A metallopeptidase cleft asks a binder to solve several chemical problems at once: pair with an exposed strand edge, fit among histidines and charged side chains, and cover nearby aromatic rings without stranding the polar backbone around them. The target here is a peptidase M10 metallopeptidase domain-containing protein from Streptosporangiaceae, and the binder is an 86-residue miniprotein. All structures and binding changes are computed predictions, with nothing measured in the lab.

Target sequence: MLVGAVGVAPAFAHWNGTGQDIARIHLRPYSYNSTWQTPLNRALSNWNATASPAYFYKSSNSGSTLTVKSYSNTWYGNYQRCGGMCMYIRLNSRTINRDASNWSNYVTSIFVHELGHALNLAHNSGTSIMNSNRNRNSMTKPQSHDVADVNAYY

Starting binder: MSLKEREERLLKKQKEFIEKYEGKVSLKDAYTKEVLEEFQEVMEEYAELLAENPNLPEEVKEAQKKVVEVMSLIARNNPKNQYESD

Here is the predicted structure of the unmutated complex.
Amino acid sequence: MLVGAVGVAPAFAHWNGTGQDIARIHLRPYSYNSTWQTPLNRALSNWNATASPAYFYKSSNSGSTLTVKSYSNTWYGNYQRCGGMCMYIRLNSRTINRDASNWSNYVTSIFVHELGHALNLAHNSGTSIMNSNRNRNSMTKPQSHDVADVNAYY
Amino acid sequence: MSLKEREERLLKKQKEFIEKYEGKVSLKDAYTKEVLEEFQEVMEEYAELLAENPNLPEEVKEAQKKVVEVMSLIARNNPKNQYESD
Repeated sequence: MLVGAVGVAPAFAHWNGTGQDIARIHLRPYSYNSTWQTPLNRALSNWNATASPAYFYKSSNSGSTLTVKSYSNTWYGNYQRCGGMCMYIRLNSRTINRDASNWSNYVTSIFVHELGHALNLAHNSGTSIMNSNRNRNSMTKPQSHDVADVNAYY
Repeated sequence: MSLKEREERLLKKQKEFIEKYEGKVSLKDAYTKEVLEEFQEVMEEYAELLAENPNLPEEVKEAQKKVVEVMSLIARNNPKNQYESD
């Protein structure tokens, strides 16, 4: 197809500007059982281990929340900004439990993705945790492209 | 194109972005496809130069911080919270 020729808008957006003001980001775990704790903690560690300014930590005083519930929606997780230092991240236990073949990896992959939105990353393509078509059963870490995007933003 | 020419081109784009959008940060309808696309162009060029040379001129780094600040204010003044799904 090419399309050829069309001067394509390769319009993949790396950054959406709707994330958090700084890359040191706290959140309060809310409304999930201890079974979920291990893969969710791994997601925080996976960002914190990157060569980037990203640093996520738990704080009981945070107005930002991480919630796991059964939602009727079709998504696996979402990110909602409530302020420059405020976010709500939700994971959907129903869709995750339905579709995961490696549950622990699925949970981690989804949360790493939502934390990427907190770091101002938009959806994109290619080898990236922000790719909506990634294999959530196996990709559980930010990829080099994701790290470079965070470093350019902050 | 030389490194210096690329830095000058980026700085011009940064200044143009700031001039165009800084006065609009309080408007409820400022978070548009147009501003997002222009933001991507500036960010992509900055990211490429930063990857090649982490010691960019201070003027370029300062302008980049302002570009990001302007975009953040536009997003913050959107009357609805931003919402992304996976």

In the starting model, binder residues 82 to 86 form a strand that pairs with target residues Y76 to R81. The binder's second and third helices cover the target's loop from A13 to T18, along with A152 and Y153 at the end of a target helix. Each candidate makes one substitution in the incumbent, the best design so far, and is compared with it.

The first candidate carries F39L in the binder's second helix, where phenylalanine rests against target Y153. Predicted affinity is lower. Leucine finds no lasting partner, and although new packing appears elsewhere, binder Y31 and Q40 lose their hydrogen bonds to the target loop's backbone. The smaller side chain may let the helix settle differently, at the expense of those bonds. F39 stays.

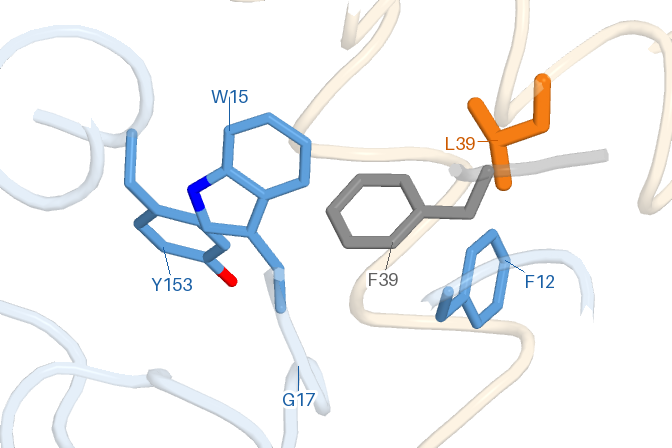
F39L near target F12, W15 and Y153, with the old side chain in gray, the new one in orange and target residues in blue. Throughout, dashed lines are the polar contacts of just the one model drawn; only those that persist from model to model count as bonds in the text.

In the binder's strand, Y83T replaces a tyrosine that hydrogen-bonds to target W75 and N78 and lies against N78 and Q80. Predicted binding is about the same, so tyrosine remains. Threonine keeps only the packing with N78, which suggests that the strand depends more on backbone pairing than on this ring.

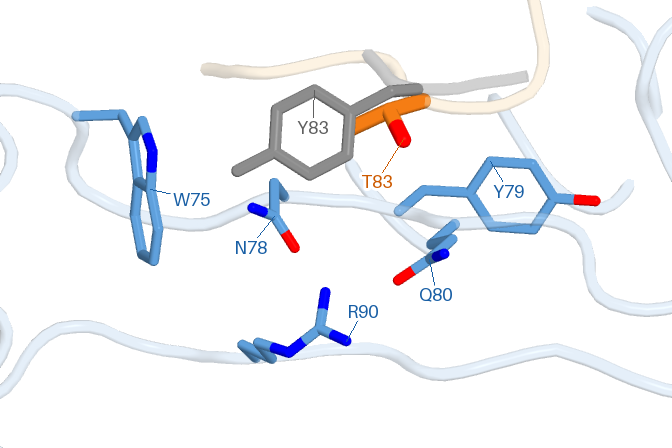
Y83T beside target W75, N78 and Q80.

Q40V alters a second-helix glutamine that touches target A13 and W15 and hydrogen-bonds to the backbone of H14 and W15. The substitution is predicted to diminish binding sharply and is dropped. No reliable bound arrangement emerges, so there are no new contacts to interpret. Valine's side chain cannot form hydrogen bonds, and its branched shape is less suited to a helix; either could contribute.

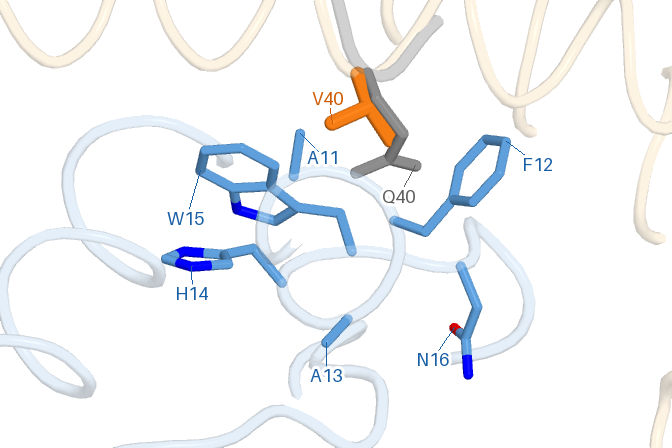
Q40V with the target loop from A11 to N16.

Q40N shortens the same glutamine by one methylene, retaining the amide group that meets the backbone of target H14 and W15. Predicted affinity is higher, and this candidate becomes the incumbent. Asparagine preserves those hydrogen bonds and the contact with A13, but no longer packs against W15. Taken with the valine result, this suggests that the loop needs a polar partner here, and that a shorter one may fit the gap more comfortably.

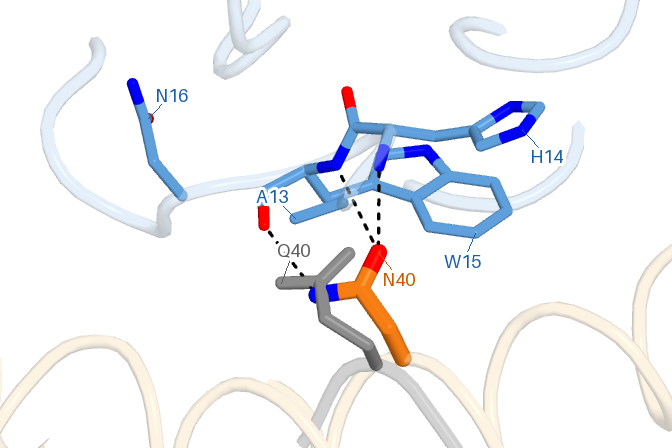
Q40N beside target A13, H14 and W15.

With N40 in place, S85G removes a strand side chain that leans on target W75, from a residue whose backbone hydrogen-bonds to target H123. There is little change in predicted affinity. Glycine holds the H123 bond, while the W75 contact disappears, as does binder Y46's contact with target A152. The backbone is probably the useful part of this position. Serine is retained.

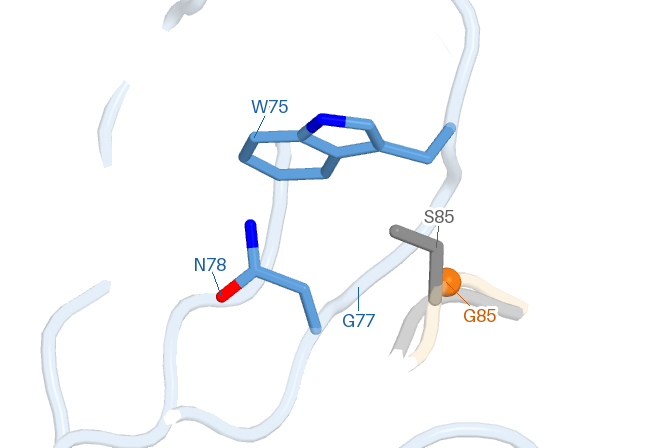
S85G near target W75, G77 and N78.

Q64K sits in the binder's third helix, where glutamine has no consistent contact with the target. The substitution is predicted to boost binding, giving a new incumbent with both N40 and K64. Lysine hydrogen-bonds to the backbone of target A152 and Y153, while binder M43 loses its packing against A152. Carbonyl oxygens at the C-terminal end of a helix lack their usual partners and carry partial negative charge, so a long, positively charged side chain plausibly works as a cap.

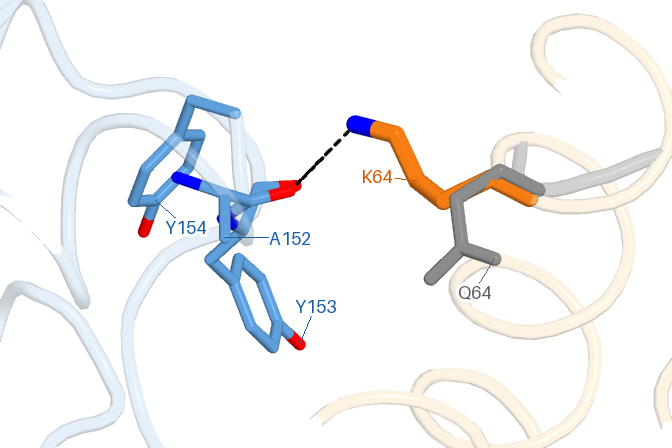
Q64K with target A152, Y153 and Y154.

Y83N puts a small amide in place of the binder tyrosine that engages target W75, N78 and Q80. Predicted affinity holds level, and the incumbent stands. Asparagine hydrogen-bonds to N78 and touches Q80, and binder E84 and S85 pick up hydrogen bonds to N78 as well. These may offset the lost ring, though threonine did as well without them, so the position may simply be tolerant.

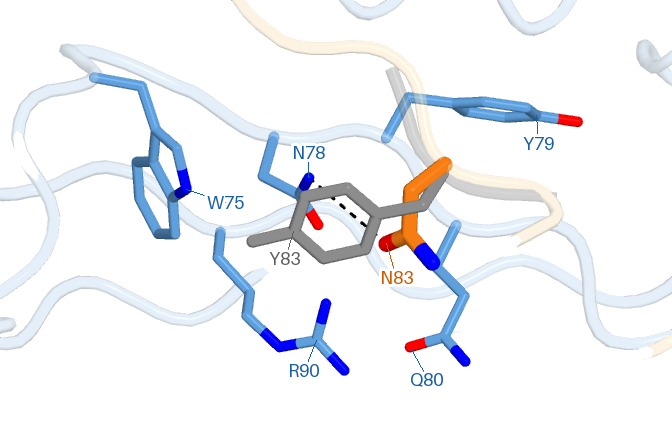
Y83N among target W75, N78 and Q80.

F39L is now made in the incumbent carrying N40 and K64, again replacing the ring that meets target Y153. This time predicted binding is essentially unchanged. Leucine only grazes target W15 and G17, and binder M43 regains contact with target A152. The hydrogen bonds to the loop survive, which may explain why a substitution that hurt the starting design is tolerated in this one. With no gain, F39 is kept.

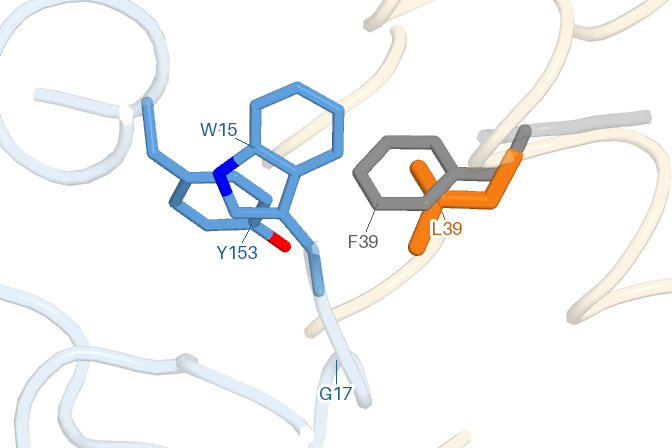
F39L near target W15, G17 and Y153.

E84Q removes the charge from a strand glutamate that hydrogen-bonds to target N16, sits against H117 and pairs its backbone with Y79. Predicted affinity is comparable to the incumbent's, so E84 stays. Glutamine maintains all of this and adds hydrogen bonds to target T18 and H117. The negative charge appears dispensable in the model, and the added bonds may only repay the cost of taking polar groups out of water.

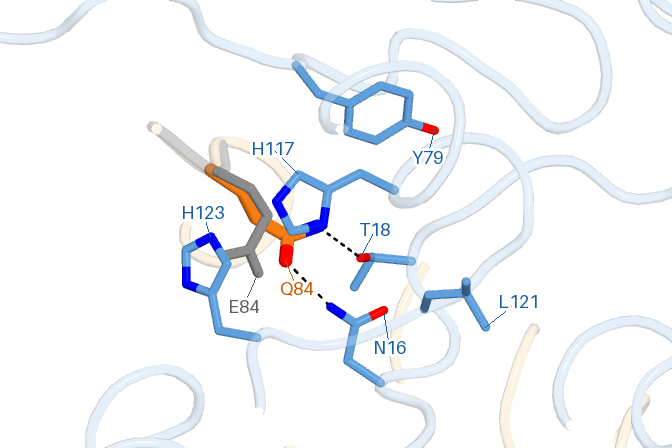
E84Q surrounded by target N16, T18, Y79 and H117.

In the binder loop just before the strand, N81H replaces an asparagine with no persistent target partner. The substitution is predicted to neither boost nor diminish binding, and it is set aside. Histidine merely brushes target T18, probably too lightly to matter.

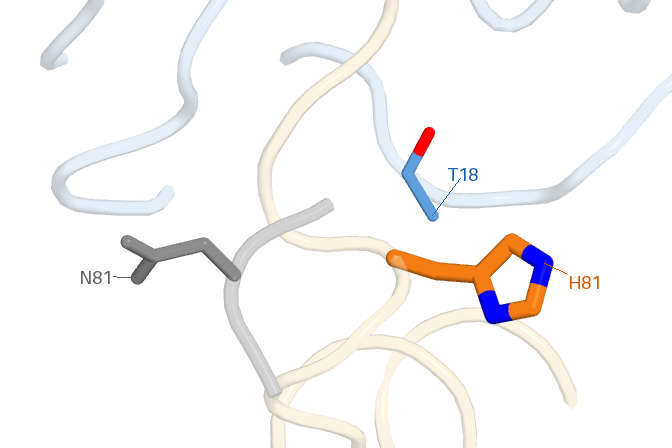
N81H near target T18, with the old binder superimposed on the new pose.

Y83L offers a purely hydrophobic side chain where the binder's tyrosine hydrogen-bonds to target W75 and N78 and covers Q80. Predicted affinity stays where it was, and tyrosine carries on. Leucine lies against N78 and Q80 without the hydrogen bonds. Since threonine, asparagine and leucine each match tyrosine, those bonds seem to contribute little on balance.

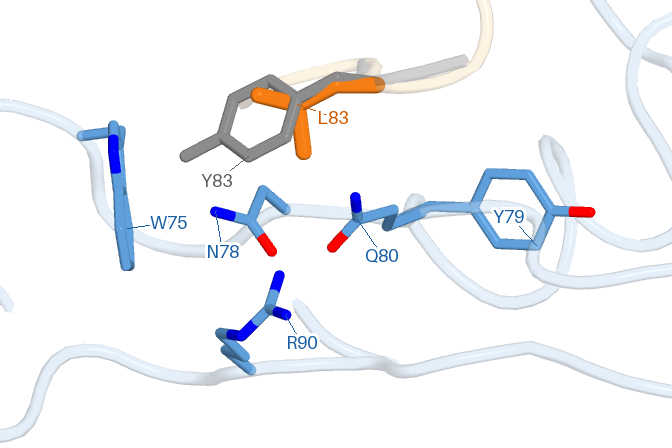
Y83L alongside target W75, N78 and Q80.

Q82Y changes the first residue of the binder's strand, which rests on target R81 and pairs with its backbone. The candidate's predicted binding is much the same, and it is not adopted. Tyrosine reproduces both interactions. An aromatic ring can interact favorably with arginine, but the important feature here is likely the backbone bond, which either residue supplies.

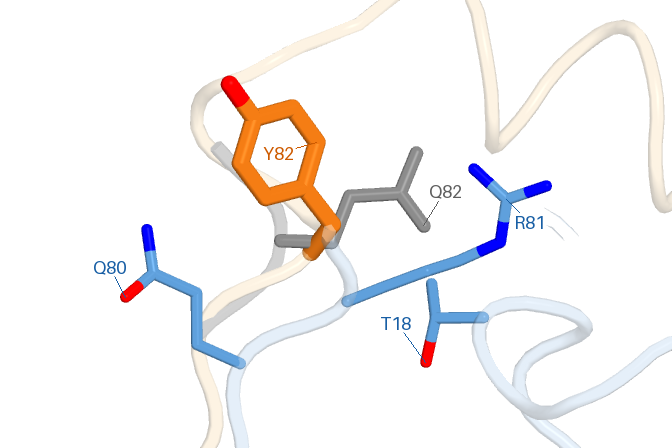
Q82Y with target T18, Q80 and R81.

Back in the second helix, Y46R replaces a tyrosine that presses against target A152. Predicted affinity is lower, leaving the incumbent in place. Arginine hydrogen-bonds to the backbone of A152, and binder K64 loses its own bond to that residue. The two positive side chains may be competing for the same helix end, with nonpolar packing given up in the exchange.

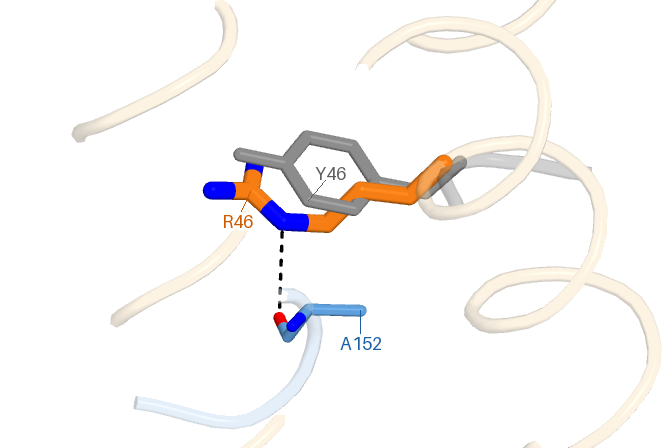
Y46R beside target A152.

N81T brings a small, branched side chain to the binder loop position where asparagine has no regular contact with the target. No appreciable change in binding is predicted, and asparagine stays. Threonine does settle against target Q80, but as with histidine, a contact at this edge of the interface seems to be worth little.

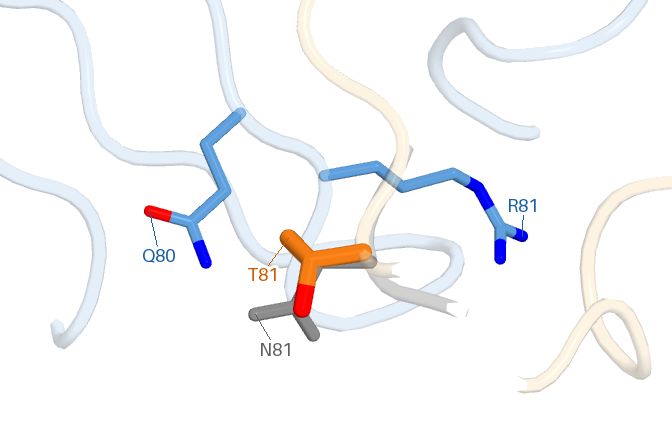
Binder substitution N81T near target Q80 and R81.

Y46V trades the binder ring lying on target A152 for a compact hydrophobic group. Predicted affinity is on a par with the incumbent's, so Y46 is retained. Valine still touches A152, and binder M43 joins it there, while K64 keeps its bond to A152 but loses the one to target Y153. Compared with arginine, this suggests that modest nonpolar contact is enough at position 46.

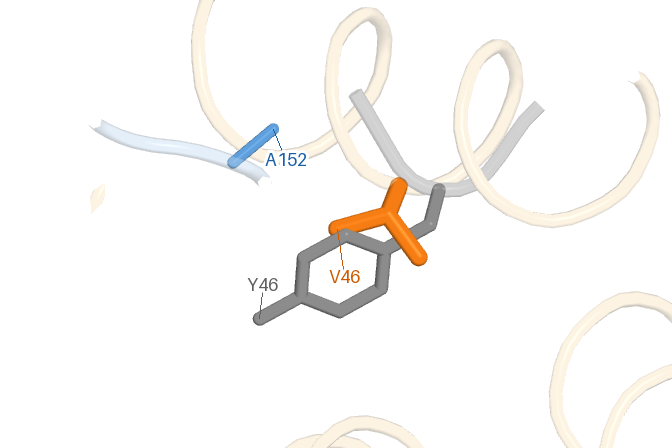
Y46V next to target A152.

E44P falls within the second helix, where the incumbent's glutamate touches and hydrogen-bonds to target H14. It is predicted to diminish binding greatly and is discarded. Proline contacts target W15 instead of H14, and farther away binder Q82 loses its packing against target R81. Proline lacks the backbone NH that a helix needs, so it may distort the segment carrying N40, though this candidate cannot separate that effect from the loss of the H14 interaction.

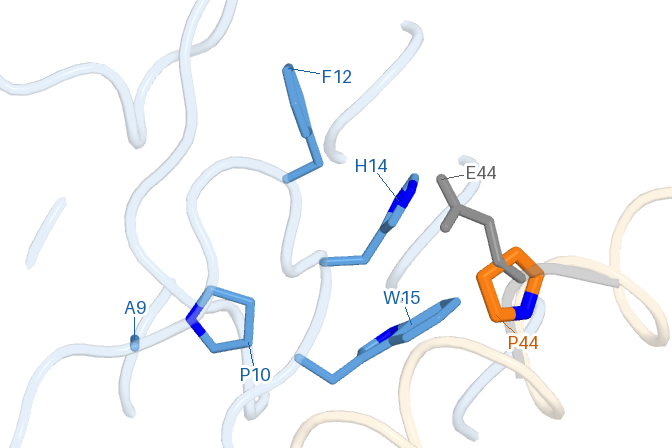
E44P near target F12, H14 and W15.

The best design overall carries Q40N and K64 from Q64K. Its predicted affinity is much higher than the starting binder's, and its interface is modelled with confidence.

Final binder: MSLKEREERLLKKQKEFIEKYEGKVSLKDAYTKEVLEEFNEVMEEYAELLAENPNLPEEVKEAKKKVVEVMSLIARNNPKNQYESD

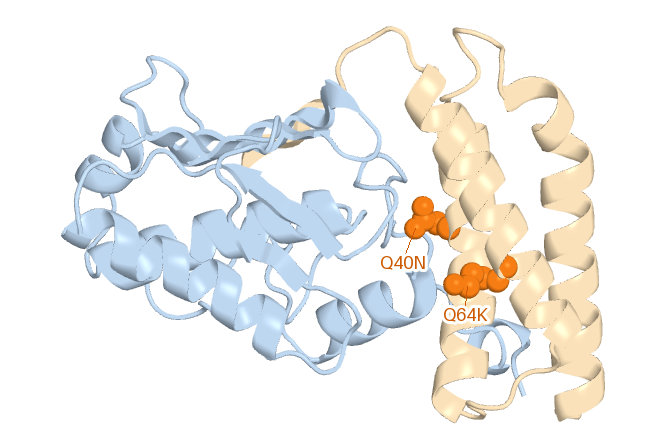
The final complex, with the target in pale blue, the binder in pale orange and the side chains introduced by Q40N and Q64K as orange spheres.

For this target, the predictions favor polar side chains that reach exposed backbone: a short amide at binder position 40 for target H14 and W15, and a lysine at 64 for target A152 and Y153. Around them, binder M43 and A47 cover target W15, F39 and V68 meet Y153, and either tyrosine or valine at 46 packs against A152. Salt bridges join binder R76 to target D21 and binder D86 to target R134 and R136, although the value of those pairs, like that of positions 43, 47 and 68, is untested.

The binder's strand from 82 to 86 should keep its backbone pairing, while the side chains tried at 81 to 85 make little predicted difference, even when they add contacts. The models argue against valine at 40, proline at 44, arginine at 46 alongside K64, and a smaller residue at 39 wherever it costs the hydrogen bonds to the target's loop.